# A nanobody against an RNF19B-like ubiquitin ligase

A tyrosine sits in a loop of the target, just after an aspartate and a lysine, offering a binder an aromatic ring beside two opposite charges. This loop and a neighbouring helical surface form the site on an RNF19B-like E3 ubiquitin-protein ligase from Cypriniformes. Every structure and outcome here comes from computation, not laboratory measurement.

Target sequence: MSETMKKFTPRDKGIKLVSKPNDFDKYDDEPDVLRAVLSCGHITDPETLTNCCQTQLDRGQTEFKCPVCEETWPYDEVRKLAKLTLDEKSSFEEKLGTNTVKNLVDFRVVSTFLPCRSNKH

Starting nanobody: EVQLVESGGGLVQAGGSLRLSCAASGRTSSLDTVGWFRQAPGKERTFVARILLEFNIKYYADSVKGRFTISRDNAKNTVYLQMNSLKPEDTAIYYCAADLKENTEPEFDYWGQGTQVTVSS

The two are predicted to dock like this:
């Protein structure tokens, strides 16, 4: 089965598209390739952004940050600019939820507000 | 200074599989990109695949797409090339190469000694 790489075309509306080099992959610099400008000002392509954000999710993060300038990328921006497929969107949203729940559970563990022994927690 | 050692080459029949390993040592935290190249007898060395380590971004030559997979094991400082559906045309010496984060030009500065892959019909 062949795999099709995600890329931008002029039909991608609502995205600031430029023909500038990728800020996250110095080997991706062909002058005729459309790339997106992120809210932080850095330039990326769909596959780079997808993998960068996947790595952050795998590390347990609950938000996406630019690895160069540390500005937060809103999920709506990530979904659009990474051109997430339905499967990728489902996976990202599941991981965001799982990571968020784990952080809340860790917070509850330090709380001793209920003096009755919790047989459940 | 980074040292790269390839392993996993050998003789395999057409349609078979091999997994090559590239073990990195030395200043491995400085690595940006690891790639695989190959050289058939009497031919120039050609690109096979590369991986950008920070974001896990993978690129393949057209001749190997769908058959070869590059990956990494962060715990072992090792990059792999899984080669499936091998063809006699894949016969070559396979080289691992690395580029550093500090380099501004996209250039592979460090090379292994190579591992022979022979695919018989």
């Amino acid at each position: 089965m062949s795999e099709t790489m995600k890329k931008f075309t002029p039909r991608d509306k609502g995205i600031k598209l430029v023909s500038k080099p990728n800020d996250f992959d110095k080997y991706d610099d062909e002058p005729d390739v459309l790339r997106a400008v992120l809210s932080c000002g850095h330039i990326t392509d769909p596959e780079t952004l997808t993998n960068c954000c996947q790595t952050q999710l795998d590390r347990g993060q609950t938000e996406f940050k630019c690895p160069v300038c540390e500005e937060t990328w809103p999920y709506d921006e990530v979904r659009k600019l990474a051109k997430l497929t339905l499967d990728e969107k489902s996976s990202f949203e599941e991981k965001l939820g799982t990571n968020t729940v784990k952080n809340l559970v860790d917070f509850r563990v330090v709380s001793t507000f209920l003096p009755c022994r919790s047989n459940k927690h | 200074e980074v040292q790269l050692v390839e392993s996993g080459g050998g003789l395999v029949q057409a349609g078979g599989s091999l997994r090559l390993s590239c073990a990195a040592s030395g200043r491995t935290s400085s690595l940006d990109t690891v790639g695989w190249f190959r050289q058939a007898p009497g031919k120039e060395r050609t690109f096979v695949a590369r991986i950008l380590l920070e974001f896990n971004i993978k690129y393949y030559a057209d001749s190997v797409k769908g058959r070869f997979t590059i990956s990494r094991d962060n715990a072992k400082n090792t990059v792999y090339l899984q080669m499936n559906s091998l063809k006699p045309e894949d016969t070559a010496i396979y080289y691992c190469a690395a580029d550093l984060k500090e380099n501004t030009e996209p250039e592979f500065d460090y090379w292994g000694q190579g591992t022979q892959v022979t695919v018989s019909s």

Numbering runs sequentially along each chain, without an antibody scheme. Each mutant is compared with its parent, the best design so far, and every swap is in the binder.

## 1. Positions 50 and 52

Leucine stands in place of Arg50 and isoleucine in place of Leu52, both in CDR2. Arg50 pairs with target Asp25 and lies against target Tyr27, while Leu52 touches Asp25. For this mutant, predicted binding deteriorates sharply, and no reliable pose emerges. The lost charge is a plausible cause, but the swaps are not separated.

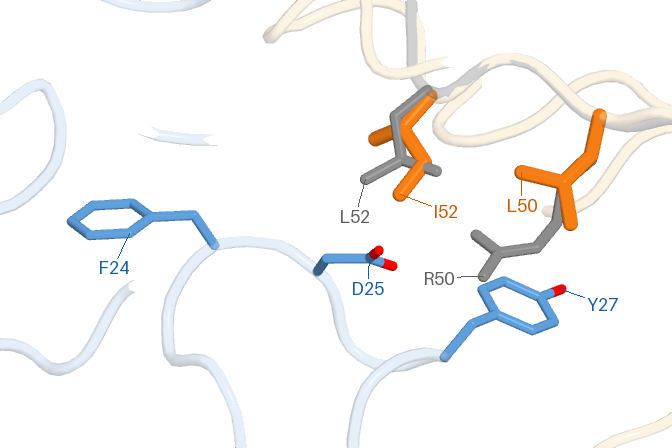
Leu50 and Ile52 are overlaid on the parent's pose near target Asp25 and Tyr27, with old side chains gray, new ones orange and target residues blue. These views use one predicted model apiece and draw its polar contacts as dashes; only those that persist from model to model count as bonds in the text.

## 2. Positions 52 and 59

Lysine goes in place of Leu52, which rests on target Asp25, and phenylalanine in place of Tyr59, which grazes target Met5. Our computational screen predicts essentially unchanged binding, so the parent stays. Lys52 lies against target Phe24, Phe59 meets target Asp25 and Thr48, and the binder's Lys58 gains a backbone hydrogen bond to target Asn51. These contacts bring no evident net benefit.

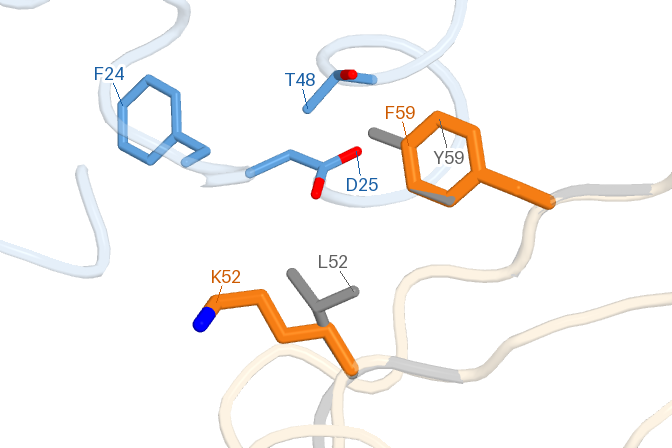
Lys52 and Phe59 appear with target Phe24, Asp25 and Thr48, the old binder overlaid on the new pose.

## 3. Position 52

Carrying tyrosine in place of Leu52, the neighbour of target Asp25, the binder is expected to attach about as firmly, and the parent is kept. Tyr52 hydrogen-bonds to the target's Asp25 and Lys26 backbone and touches Tyr27. Other hydrogen bonds appear, but binder Thr33 and Asp99 no longer pack against Tyr27, so gains and losses may cancel.

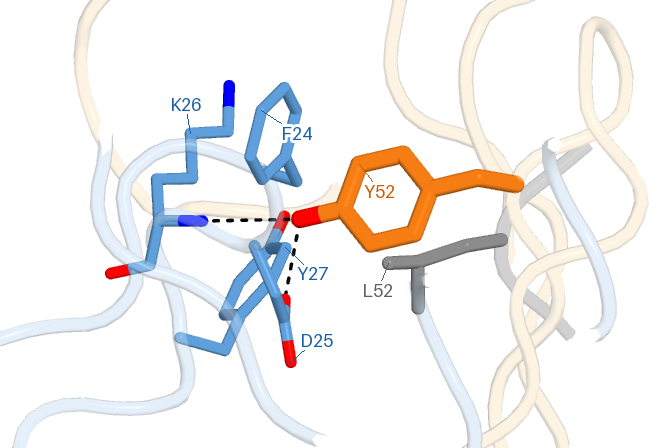
Tyrosine in place of Leu52 is shown with target Phe24, Asp25, Lys26 and Tyr27.

## 4. Positions 50 and 55

Leucines stand in place of Arg50, the partner of target Asp25 and Tyr27, and Phe55, which rests on target Cys52 and Pro67. The pair makes predicted binding much weaker, with no dependable pose. Losing Arg50 could suffice, leaving the effect of the smaller side chain at 55 unknown.

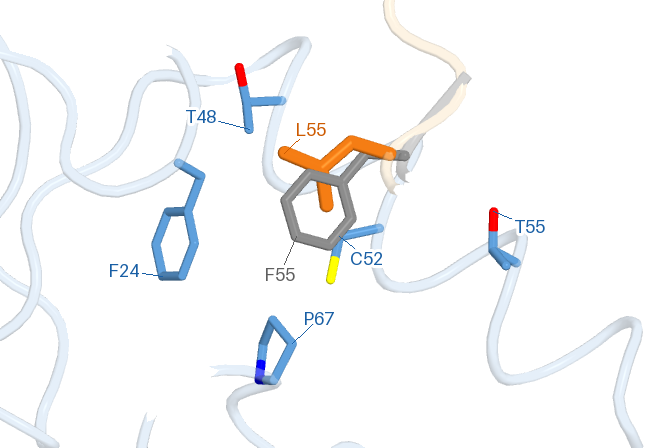
Leucine in place of Phe55 is overlaid on the parent's pose near target Cys52 and Pro67.

## 5. Position 50

Valine alone goes in place of Arg50, which contacts target Asp25 and Tyr27. The model expects binding to fall steeply and cannot place the binder with confidence. This isolates the arginine's importance. Valine and leucine both lack its charge and reach, which probably accounts for much of the loss in mutants 1 and 4 too.

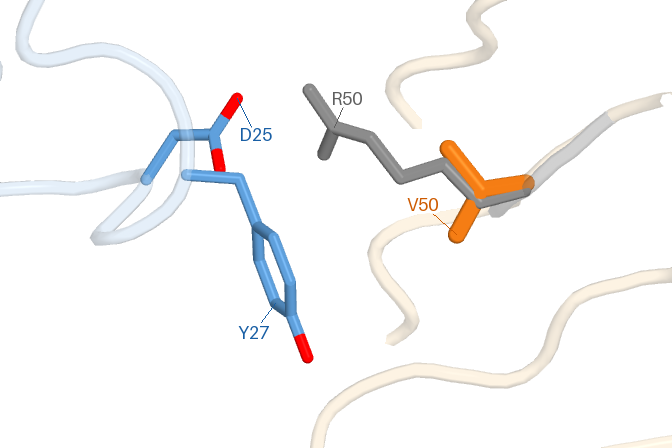
Valine in place of Arg50 is overlaid on the parent's pose beside target Asp25 and Tyr27.

## 6. Positions 99 and 106

In CDR3, glutamate stands in place of Asp99 and glycine in place of Pro106. Both old residues touch target Tyr27, and Asp99 also hydrogen-bonds to it and pairs with target Lys26. Applied to the parent, these swaps disfavor predicted binding and leave the pose uncertain. A longer acid may fit poorly, or glycine may loosen the loop.

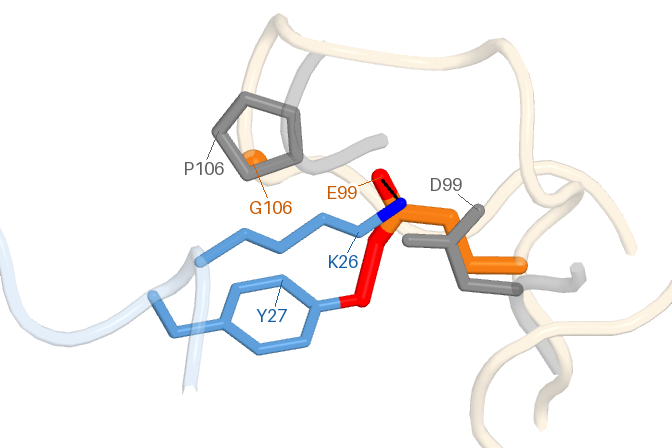
Glu99 and Gly106 are shown with target Lys26 and Tyr27.

## 7. Positions 33 and 106

Isoleucine goes in place of Thr33 in CDR1, and lysine in place of Pro106. Both old residues flank target Tyr27. For this mutant, binding probably improves, and it becomes the parent. Ile33 keeps the ring contact with a more hydrophobic side chain, while Lys106 forms a salt bridge with target Asp29. Either may help, as may a new contact between binder Phe55 and target Thr55.

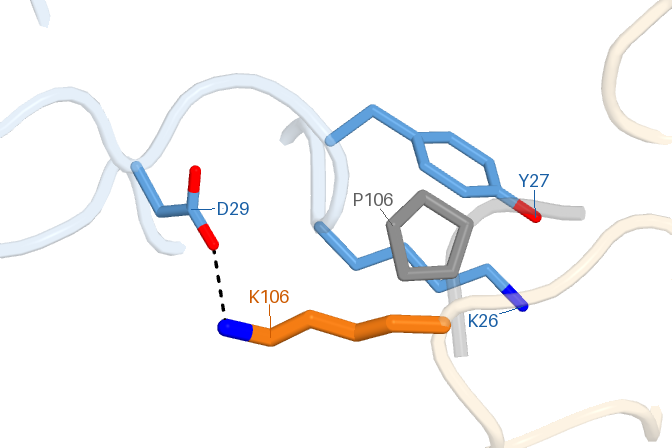
Lysine in place of Pro106 is shown with target Lys26, Tyr27 and Asp29.

## 8. Positions 33 and 108

Tryptophan stands in place of Ile33 and methionine in place of Phe108, both neighbours of target Tyr27. The screen predicts weaker binding, so neither is kept. Trp33 spreads across target Asp25 and Tyr27, binder Leu52 loses touch with Asp25, and Met108 only brushes the ring. Crowding at 33 or thinner packing at 108 could be responsible.

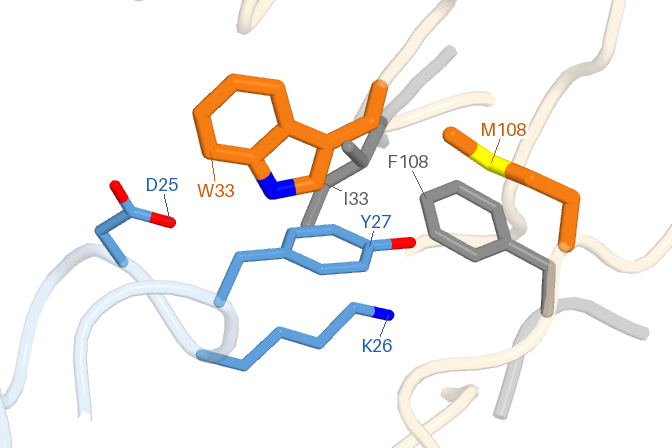
Trp33 and Met108 appear with target Asp25, Lys26 and Tyr27.

## 9. Position 106

Carrying aspartate in place of Lys106, the salt-bridge partner of target Asp29, the binder is expected to attach less firmly. No convincing pose is found. The reversal probably turns attraction into repulsion, and the parent keeps its lysine.

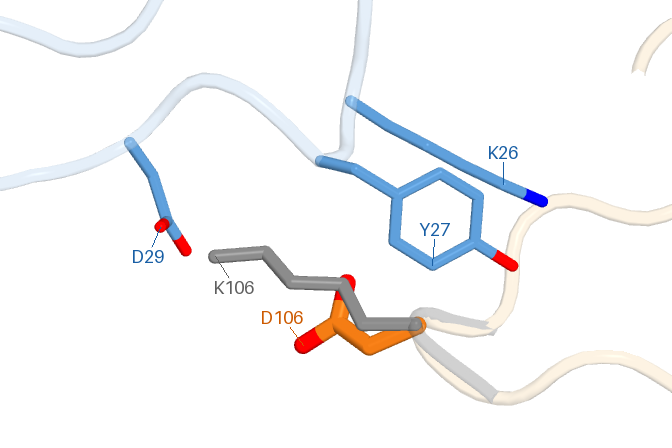
Aspartate in place of Lys106 is overlaid on the parent's pose near target Tyr27 and Asp29.

## 10. Position 52

Isoleucine goes in place of Leu52, which sits against target Asp25, this time with binder Arg50 intact. The swap makes predicted binding much stronger and is carried forward. Ile52 still touches Asp25, but its surroundings change. Binder Asp32 and Ile33 now engage target Lys26, the former through a salt bridge, and binder Phe55 trades target Thr55 for Phe24. Branching nearer the backbone may seat the loops better, which a paired swap would have hidden in mutant 1.

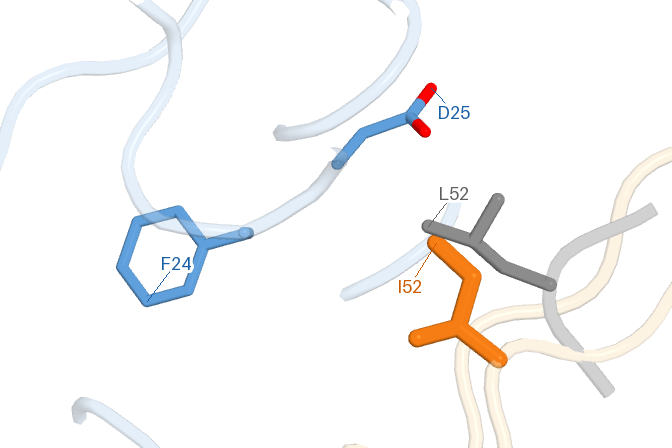
Isoleucine in place of Leu52 is shown with target Phe24 and Asp25.

## 11. Positions 57 and 107

Serine stands in place of Ile57, which rests on target Cys52, and threonine in place of Glu107, which skims target Tyr27. The model expects binding to fall sharply, and the parent stays. Ser57 hydrogen-bonds to target Thr48 and the Thr107 backbone to Tyr27, but the pose shifts. Binder Asp32 loses its salt bridge, and Phe55 leaves target Val68. Ile57 may be a hydrophobic anchor, although it is not tested alone.

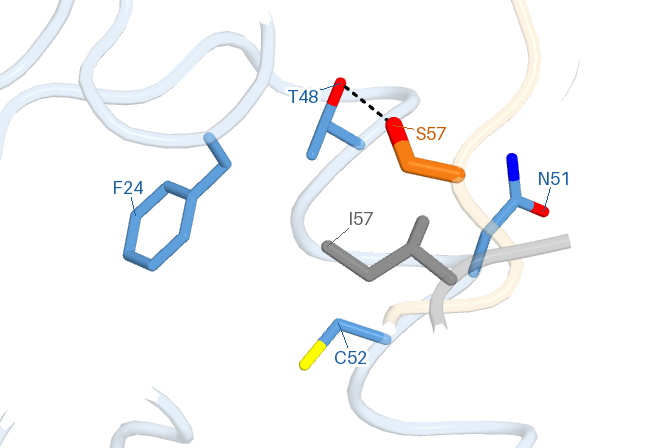
Serine in place of Ile57 is shown with target Thr48, Asn51 and Cys52.

## 12. Positions 56 and 105

Glycine goes in place of Asn56, which touches target Thr55 and bonds to it through the backbone, and serine in place of Glu105, which has no lasting contact. Applied to the parent, the pair favors predicted binding and is adopted. Gly56 keeps the backbone bond, and Ser105 just reaches target Tyr27. These contacts do not explain the gain. Glycine may ease a turn, or shedding a negative charge may suit this acidic site.

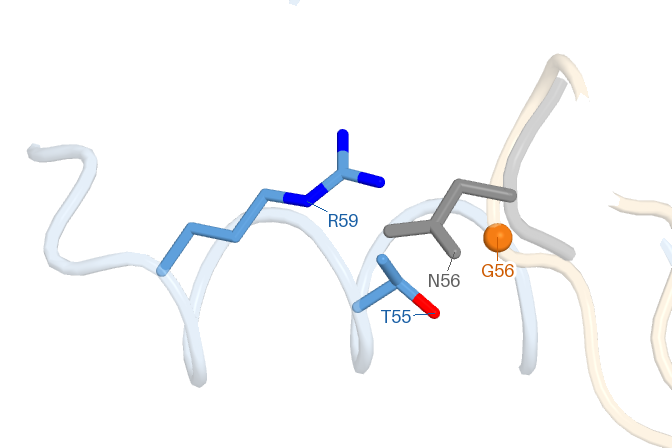
Glycine in place of Asn56 is shown with target Thr55 and Arg59.

## 13. Position 58

Leucine stands in place of Lys58, whose backbone hydrogen-bonds to target Asn51. For this mutant, binding probably deteriorates greatly, and the lysine stays. The backbone bond survives, so the contacts leave the loss unexplained. Positive charge may matter at longer range.

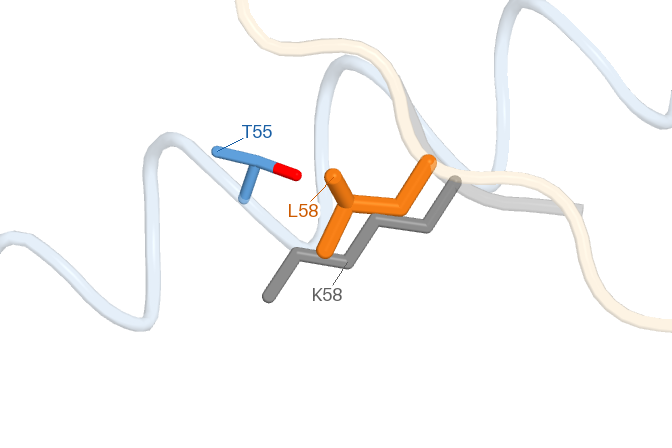
Leucine in place of Lys58 is shown near target Thr55.

## 14. Positions 28 and 103

Valine goes in place of Thr28, which makes no stable contact, and arginine in place of Asn103, which forms a backbone hydrogen bond with target Lys26. The screen predicts little change in binding, and the parent is retained. Val28 stays clear and Arg103 keeps the bond, suggesting that these side chains matter little, although binder Lys65 loses its salt bridge to target Glu47.

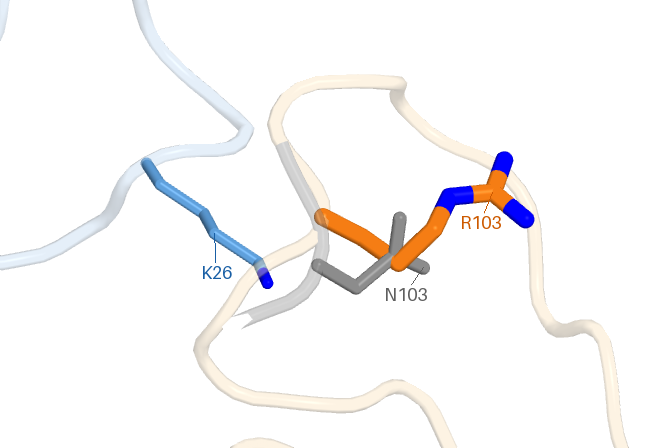
Arginine in place of Asn103 is shown with target Lys26.

## 15. Positions 59 and 99

Arginine stands in place of Tyr59 and glycine in place of Asp99. Tyr59 by now hydrogen-bonds to target Asp25 and Thr48 and touches Glu47, while Asp99 holds target Lys26 and Tyr27. Carrying both swaps, the binder is expected to attach far less firmly, and neither is kept. The new arginine forms salt bridges with target Asp25, Asp28, Asp45 and Glu47, yet Gly99 gives up the aspartate's bonds and binder Ile33 leaves Lys26. The added ion pairs apparently cannot replace what is lost.

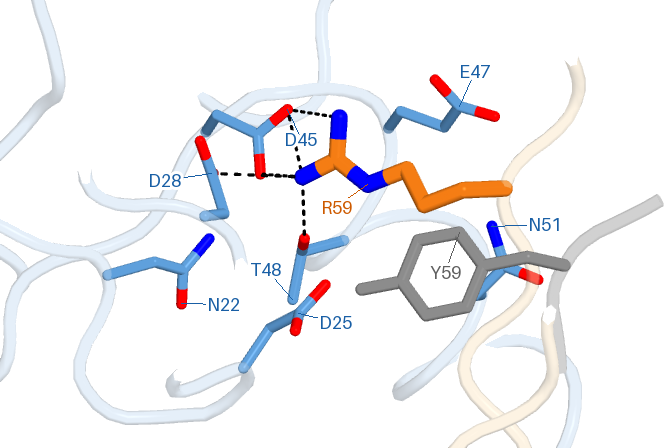
Arginine in place of Tyr59 is shown among target Asp25, Asp28, Asp45, Glu47 and Thr48.

## 16. Positions 52 and 55

Alanine goes in place of Ile52, beside target Asp25, and serine in place of Phe55, which covers target Phe24, Pro67 and Val68. The pair makes predicted binding much weaker and is dropped. Ala52 has no lasting contact, Ser55 retains only Pro67, and binder Tyr59 loses its hydrogen bond to Asp25. Both smaller side chains probably leave gaps, though their shares are unknown.

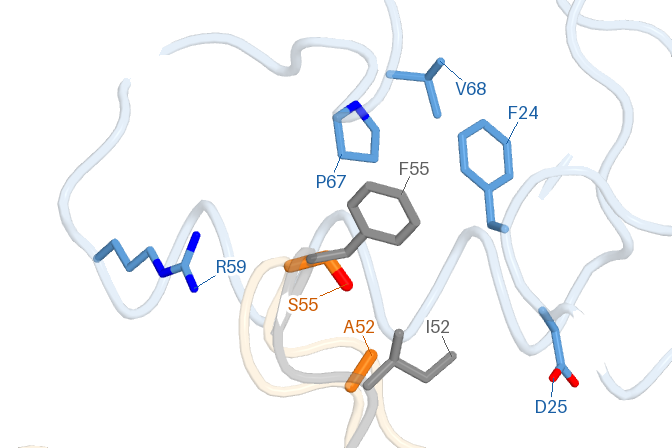
Ala52 and Ser55 appear with target Phe24, Asp25, Pro67 and Val68.

## What the target asks of a binder

The best design overall is mutant 12, which carries Ile33, Ile52, Gly56, Ser105 and Lys106. Its interface is modelled with confidence, and its predicted binding is far stronger than that of the starting nanobody.

Final sequence: EVQLVESGGGLVQAGGSLRLSCAASGRTSSLDIVGWFRQAPGKERTFVARIILEFGIKYYADSVKGRFTISRDNAKNTVYLQMNSLKPEDTAIYYCAADLKENTSKEFDYWGQGTQVTVSS

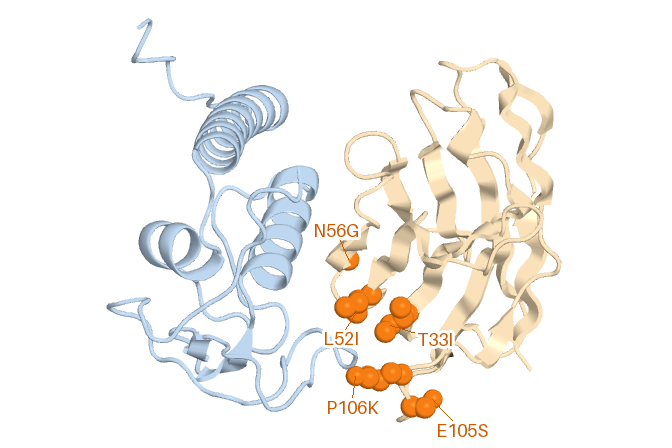
The final complex shows the target in pale blue, the binder in pale orange and the side chains changed from the start as orange spheres.

The predictions favor complementary charges along the target loop: binder Arg50 for Asp25, Asp32 and Asp99 for Lys26, and Lys106 for Asp29. Binder Ile33 and Phe108 add packing around target Tyr27.

In CDR2, they favor isoleucine at 52, a large hydrophobic residue at 55 for target Phe24, Pro67 and Val68, and another at 57 for target Thr48 and Cys52. Lysine at 58 and tyrosine at 59 complete this face, alongside a glycine at 56 whose own contribution is untested. Positions 28 and 103 appear tolerant.

The clearest things to avoid are an aliphatic replacement for Arg50, an acid at 106 and leucine at 58. Paired swaps also caution against altering Asp99, putting tryptophan at 33, or shrinking the hydrophobic side chains of CDR2.